# A minibinder for a Stackebrandtia immunity protein

The target is immunity protein 51 of a polymorphic toxin system, from Stackebrandtia.

Target sequence: MTDTSQNKGFTHVKMVTGGHGSSIILSAGGPADAHLAGVFAEFGLEGSGYDWQSAVAGRLALDGTGVPDGVAFDSEAGMFCAYGSDTSGLLRIGAVVEGRLADAESLRAALTEVREKDLWAD

Starting binder sequence: MKEFTVKSEGEEYNVTVSENPFGALKVRVLRASTGEYAQALRLYEKDGKVTMYAAEPYEISKETAEAVVKETIKRYGLKVNEIYFSDFYQ

Every structure here is a prediction, and every binding outcome is inferred from those structures without any measurement.

## The central strands

The first candidate makes the binder substitution Tyr53→Ala and underperforms in silico against the starting design, which serves as the reference. Tyr53, on the binder's fifth strand, lies against target Lys14, Val16 and Ile25. With alanine, the binder cannot be placed reliably. A methyl group probably leaves bare the nonpolar surface that the ring covers.

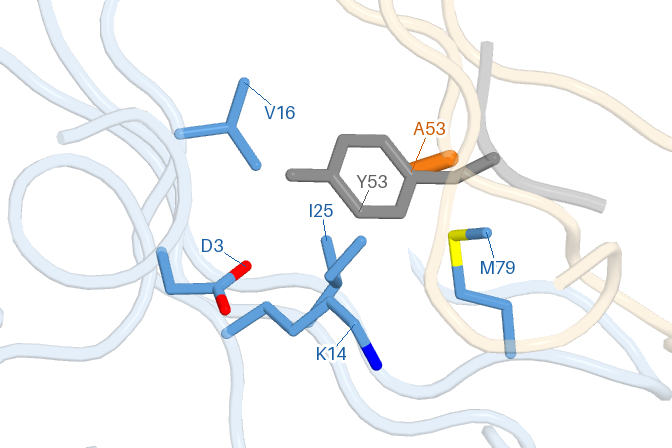
Tyr53→Ala near target Lys14, Val16 and Ile25, with the old side chain gray, the new one orange and target residues blue. Throughout, dashed lines are the polar contacts of just the one model drawn; some don't hold up in repeat predictions, and the text doesn't count them.

Tyr53→Asp is also predicted to be deleterious, and its binding geometry is uncertain. A carboxylate could in principle pair with target Lys14, but aspartate is short and would bring a charge close to Val16 and Ile25. The site appears to value nonpolar coverage over a possible ion pair.

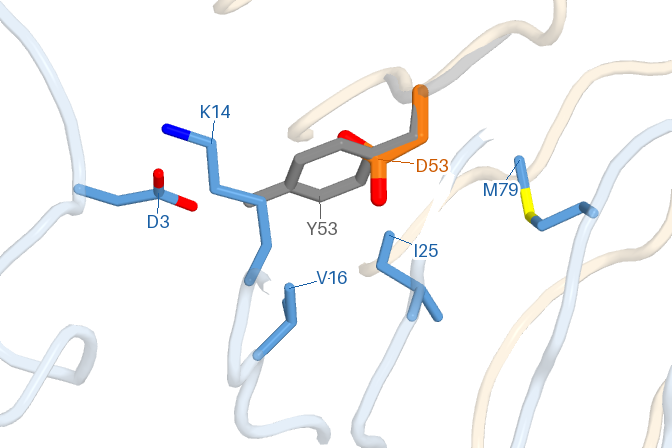
Tyr53→Asp laid onto the reference pose, near target Lys14, Val16 and Ile25.

With Tyr44→Ile, predicted affinity decreases. Tyr44, on the fourth strand, rests against target Val16 and Ser23 and hydrogen-bonds to the serine. The candidate has no dependable docked arrangement. Isoleucine is hydrophobic but lacks the ring's reach and the hydroxyl, and either loss could matter.

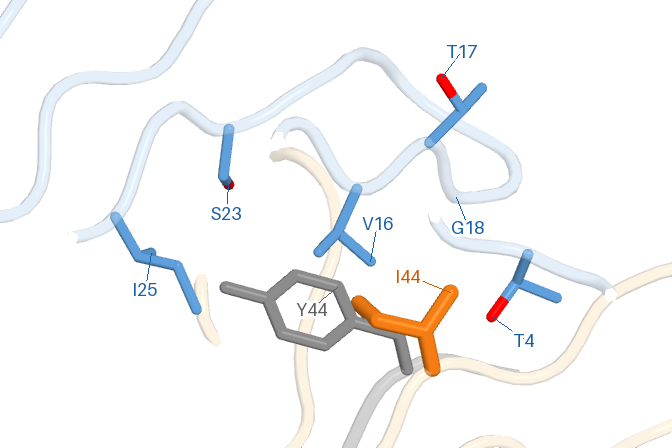
Tyr44→Ile near target Val16, Ser23 and Ile25.

Arg42→Ala gives a poorer predicted binder. From the fourth strand, Arg42 forms salt bridges with target Asp74 and Glu76, hydrogen-bonds to the Asp74 backbone, and lies along Met79 and Cys81. Arginine suits this mixed surface because it carries a charged, hydrogen-donating tip on an aliphatic stem. Alanine offers neither, and the model finds no convincing complex.

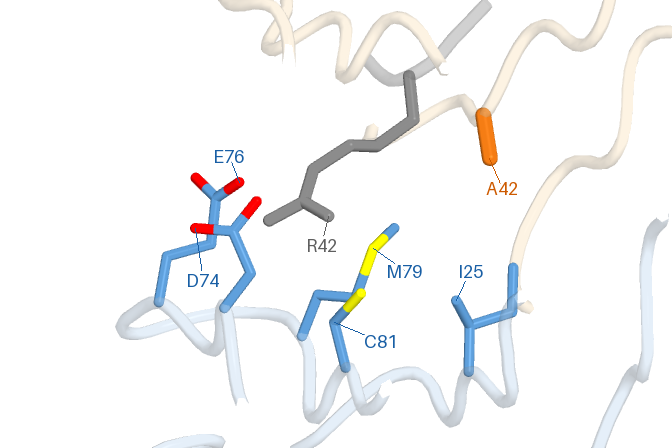
Arg42→Ala near target Asp74, Glu76, Met79 and Cys81.

The pair Tyr53→Gln + Ala54→Arg is predicted to destabilize the complex. In the reference, Tyr53 covers its nonpolar patch while the Ala54 backbone hydrogen-bonds to target Ser27. The candidate's placement is unresolved. Losing the ring may be explanation enough, although a bulky arginine next door could add crowding.

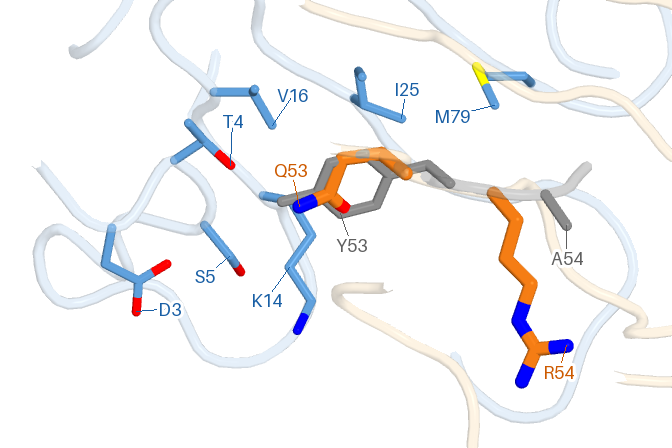
Tyr53→Gln + Ala54→Arg near target Lys14, Val16, Ile25 and Met79.

Arg42→Gln + Glu45→Leu underperforms as well, and yields no trustworthy pose. Glutamine can donate hydrogen bonds but cannot replace the salt bridges to target Asp74 and Glu76. Glu45, on the same strand, only grazes target Gly18 and Gly19 in the reference. The missing arginine is the likelier cause, though the two effects are not separated.

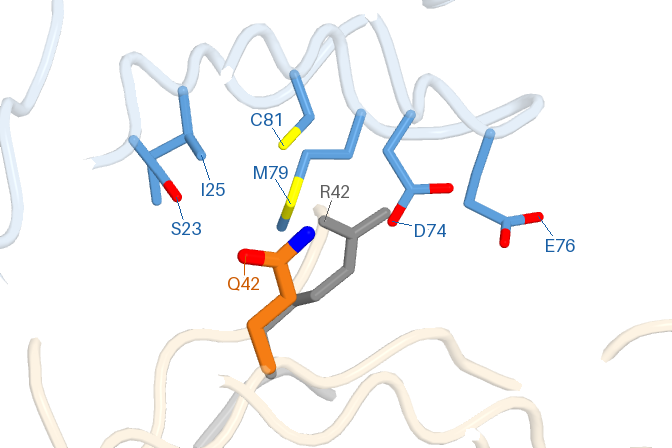
Arg42→Gln near target Asp74, Glu76, Met79 and Cys81.

Predicted affinity decreases with Lys26→Phe + Thr51→Ser. Lys26, on the third strand, leans against target Asp74 and forms a salt bridge with it, whereas Thr51, on the fifth, has no persistent partner. The candidate does not dock with confidence. Phenylalanine would leave the aspartate with one less positive neighbor, a plausible but unisolated explanation.

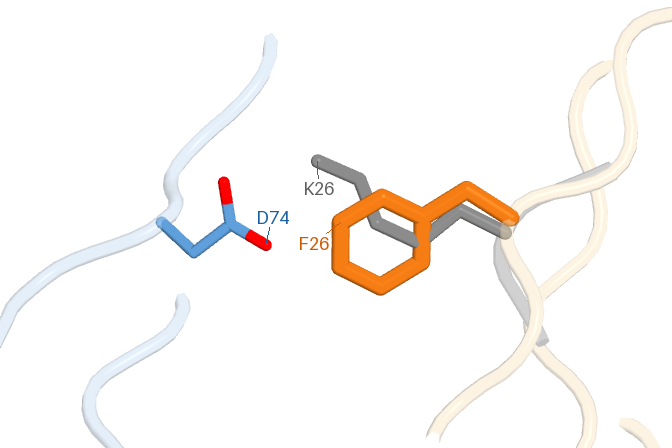
Lys26→Phe beside target Asp74.

## The flanking loops and nearby strands

The candidate Phe22→Ile + Lys49→Glu outperforms the reference in silico. Phe22 sits in a binder loop against target Tyr83 and Gly84. Ile22 keeps the Tyr83 contact, settles against His20, Gly21 and Ser22, and makes a backbone-to-backbone hydrogen bond with His20. The smaller, branched side chain may let the two loops approach more closely. Position 49, on the fifth strand, has no lasting target contact before or after, so the visible change is at Ile22, although this pair cannot assign the credit. Both substitutions enter the reference.

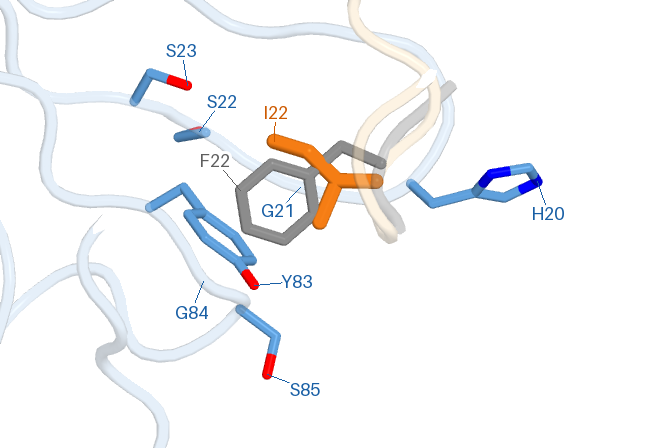
Phe22→Ile near target His20, Gly21, Ser22, Tyr83 and Gly84.

On its own, Thr51→Ser is predicted to be beneficial and is carried forward. Neither residue engages the target consistently, so the contacts do not explain the gain. The result does point toward Lys26→Phe as the harmful member of the earlier pair, with the caveat that the background has changed.

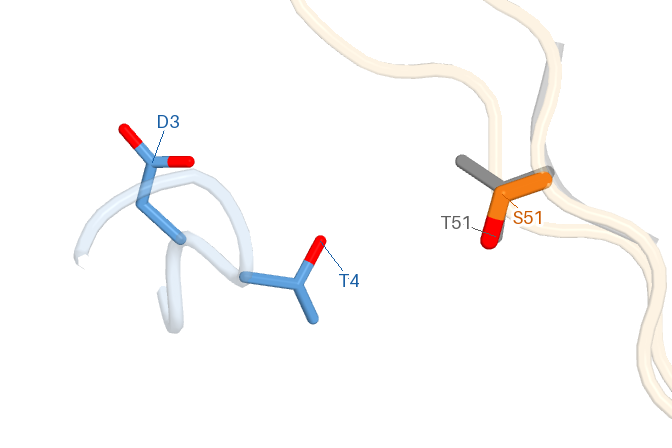
Thr51→Ser near target Asp3 and Thr4.

Ala40→Ser gives a better predicted binder. Ala40, on the fourth strand, merely brushes target Glu76, while serine hydrogen-bonds to it. A hydroxyl adds little bulk and probably helps by supplying another donor to an acidic loop that binder Arg42 already holds. Ser40 joins the reference.

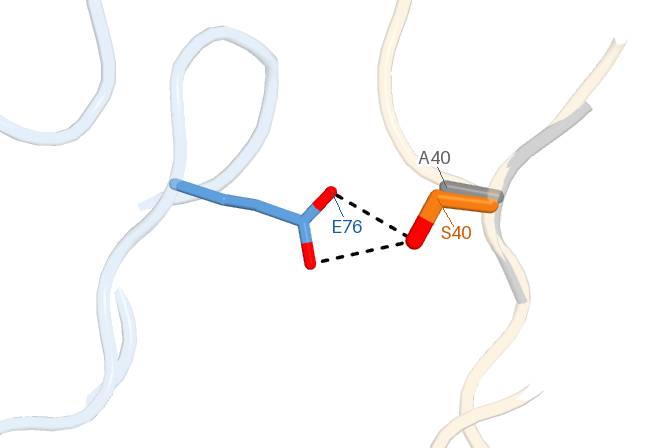
Ala40→Ser beside target Glu76.

With Tyr89→Arg, predicted affinity increases again, and this candidate becomes the reference. In the binder's C-terminal loop, Tyr89 makes only glancing contact with target Pro31, whereas arginine lies against it. The flexible side chain may fit the proline ring more easily. Binder Lys46 also gains contact with target Gly18, so a small adjustment of the whole interface could contribute.

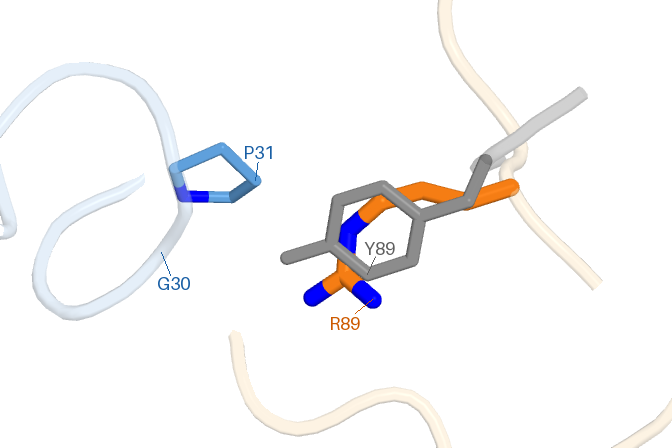
Tyr89→Arg near target Gly30 and Pro31.

Pro21→Val + Glu45→Met is predicted to be strongly deleterious. Loop position 21 touches target Tyr83 with either side chain. Glu45, however, by now has a backbone hydrogen bond with target Gly19, and Met45 only skims Thr17, Gly18 and Gly19. Binder Lys26, Lys46 and Glu56 also lose close contact with target Asp74, Gly18 and Ser27, respectively. Methionine has the same backbone groups as glutamate, so the losses suggest a shift in seating, perhaps helped by removing proline's restraint on the loop. Either substitution could be responsible.

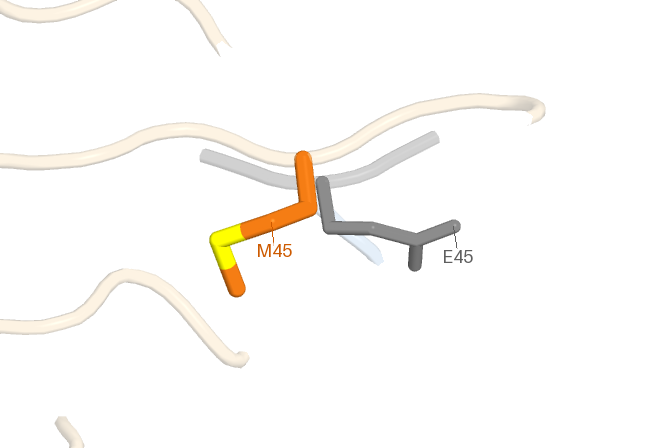
Glu45→Met, with no target residue close enough to be drawn.

Arg42→Met + Arg89→Pro makes a far poorer predicted binder, with no reliable position on the target. Methionine might preserve Arg42's contact with target Met79, but it cannot reproduce the polar bonds to Asp74 and Glu76. Proline also removes the long side chain that meets target Pro31. Despite that second change, the result agrees with the other position 42 candidates in suggesting a need for positive charge.

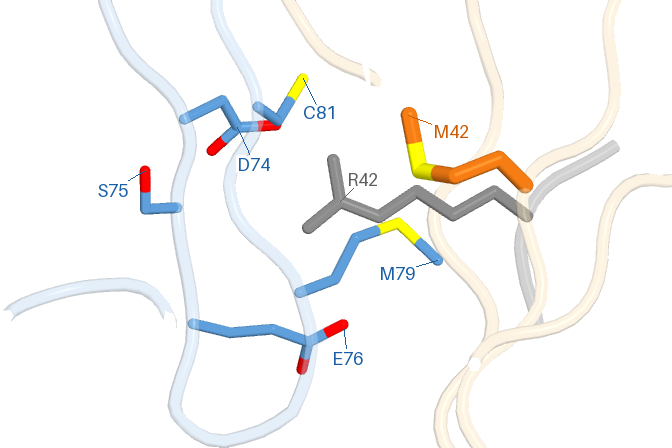
Arg42→Met near target Asp74, Glu76, Met79 and Cys81.

## The margins and core of the binding face

Predicted affinity falls sharply with Ser18→Glu. This position on the binder's second strand has no regular target contact in either form, and the contacts leave the loss unexplained. Added negative charge may be unwelcome against a target with many acidic residues, or it may disturb the binder's nearby loop.

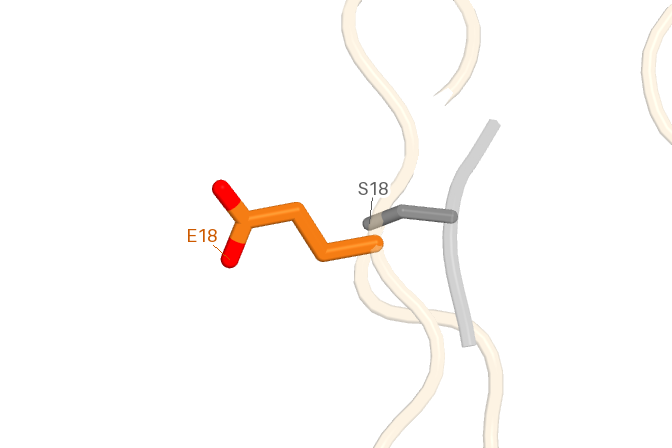
Ser18→Glu, with no target residue near enough to appear.

Leu30→Tyr underperforms by a wide margin in silico. Neither side chain on this third-strand site holds onto the target, yet contacts rearrange elsewhere. Binder Ala55 leaves target Met79, and binder Glu56 trades target Ala28 and Gly29 for Pro31 and a backbone hydrogen bond to Ser27. Binder Arg42 regains contact with target Cys81. The larger ring may alter the binder's own packing, and the new contacts evidently do not compensate.

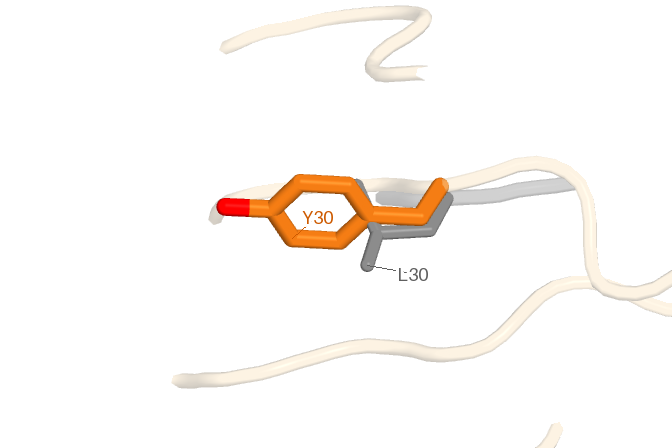
Leu30→Tyr, with no target residue within drawing range.

The reversion Glu49→Lys is predicted to be neutral, so the reference keeps glutamate. Unlike Glu49, the lysine reaches target Thr4. Binder Ser51 gains a hydrogen bond to the Thr4 backbone, and binder Tyr84 meets target Asp3. In exchange, binder Lys46 leaves target Gly18 and binder Asp87 loses its salt bridge with target Lys14. These changes may cancel. Tolerance of either charge here suggests that Ile22 supplied most of the earlier paired gain.

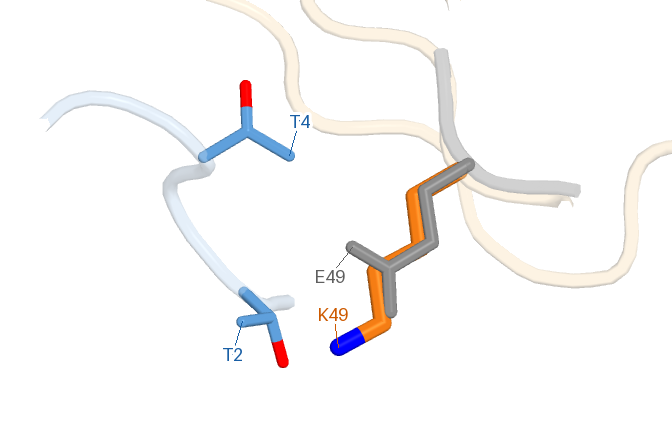
Glu49→Lys near target Thr2 and Thr4.

Glu56→Gly leaves predicted affinity about the same and is not adopted. Loop residue Glu56 runs along target Ser27, Ala28, Gly29 and Gly30, with a backbone-to-backbone hydrogen bond to Gly78. Glycine gives up that packing but keeps the Gly78 bond and adds a backbone bond to Ser27. Binder Ala55 gains contact with target Glu76, while binder Lys46 loses target Gly18. The backbone seems to do the essential work at this position.

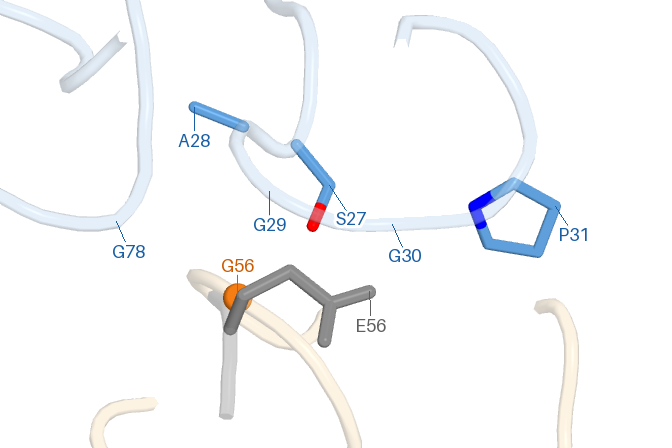
Glu56→Gly near target Ser27, Ala28, Gly29, Gly30 and Gly78.

Val50→Ile performs on a par with the reference in silico, and valine stays. Neither of these similar, branched residues on the fifth strand makes sustained contact with the target. Binder Lys46 again slips from target Gly18, which suggests that this contact is dispensable.

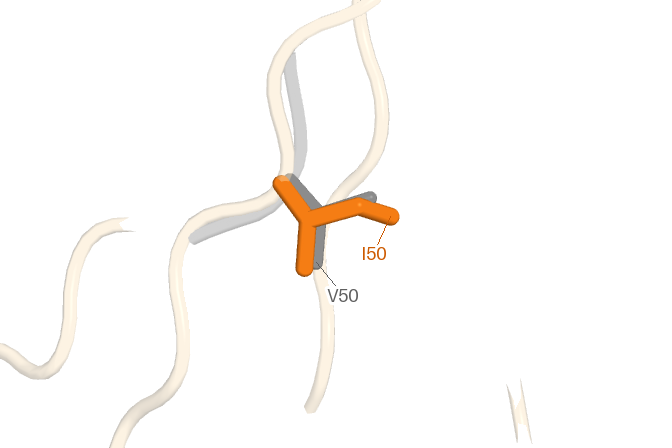
Val50→Ile, with no target residue close enough to show.

Tyr53→Arg is predicted to destabilize the complex severely. The ring's contacts with target Lys14, Val16 and Ile25 give way to an undetermined binding mode. Arginine has length, but it lacks a broad nonpolar face and would bring positive charge toward Lys14. Taken with the alanine, aspartate and glutamine candidates, this suggests a need for a large, uncharged hydrophobic surface.

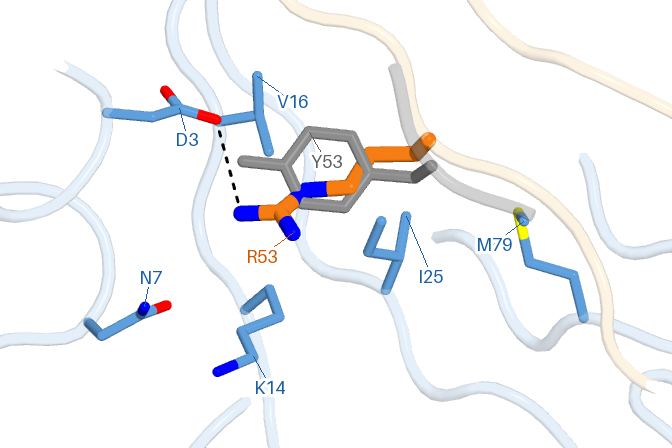
Tyr53→Arg near target Lys14, Val16, Ile25 and Met79.

## What the target asks of a binder

The best design overall carries Phe22→Ile + Ala40→Ser + Lys49→Glu + Thr51→Ser + Tyr89→Arg. It is a far better predicted binder than the starting design, and its interface is modelled with confidence.

Final binder sequence: MKEFTVKSEGEEYNVTVSENPIGALKVRVLRASTGEYAQSLRLYEKDGEVSMYAAEPYEISKETAEAVVKETIKRYGLKVNEIYFSDFRQ

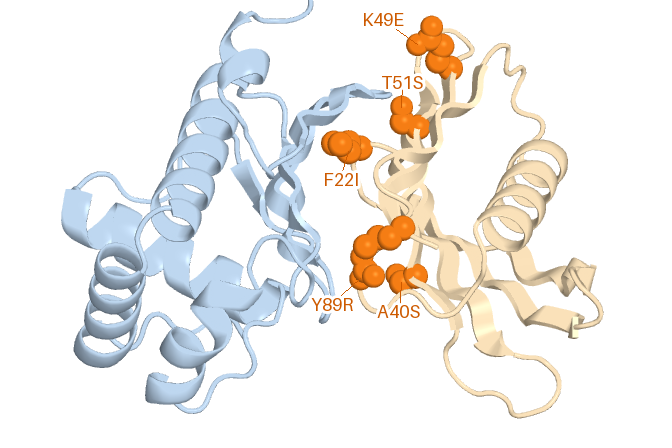
The final complex, with the target pale blue, the binder pale orange and the side chains that differ from the start shown as orange spheres.

The predictions favor aromatic coverage of the target's strands, with binder Tyr53 over Lys14, Val16 and Ile25, and binder Tyr44 over Val16 and Ser23. Other aromatic residues are untested at both positions. At the target's acidic loop, they favor positive charges and hydrogen-bond donors: binder Arg42 spans Asp74 and Glu76, binder Lys26 and Asn20 engage Asp74, and binder Ser40 bonds to Glu76.

Around this center, the favored design sets a compact hydrophobic Ile22 against target His20 through Ser22 and Tyr83, a flexible Arg89 against target Pro31, and Asp87 opposite target Lys14. The backbones of binder residues 45, 54 and 56 bond to target Gly19, Ser27 and Gly78, respectively. Positions 49, 50 and 56 tolerate the alternatives tried, and position 51 prefers serine to threonine for reasons that remain unclear.

The predictions argue against small or charged residues at binder position 53, isoleucine at 44, and loss of the positive charge at 42 and probably at 26. They also disfavor changing Pro21 and Glu45 together to valine and methionine. Glutamate at 18 and tyrosine at 30 are best avoided too, since both carry large predicted penalties without steadily touching the target.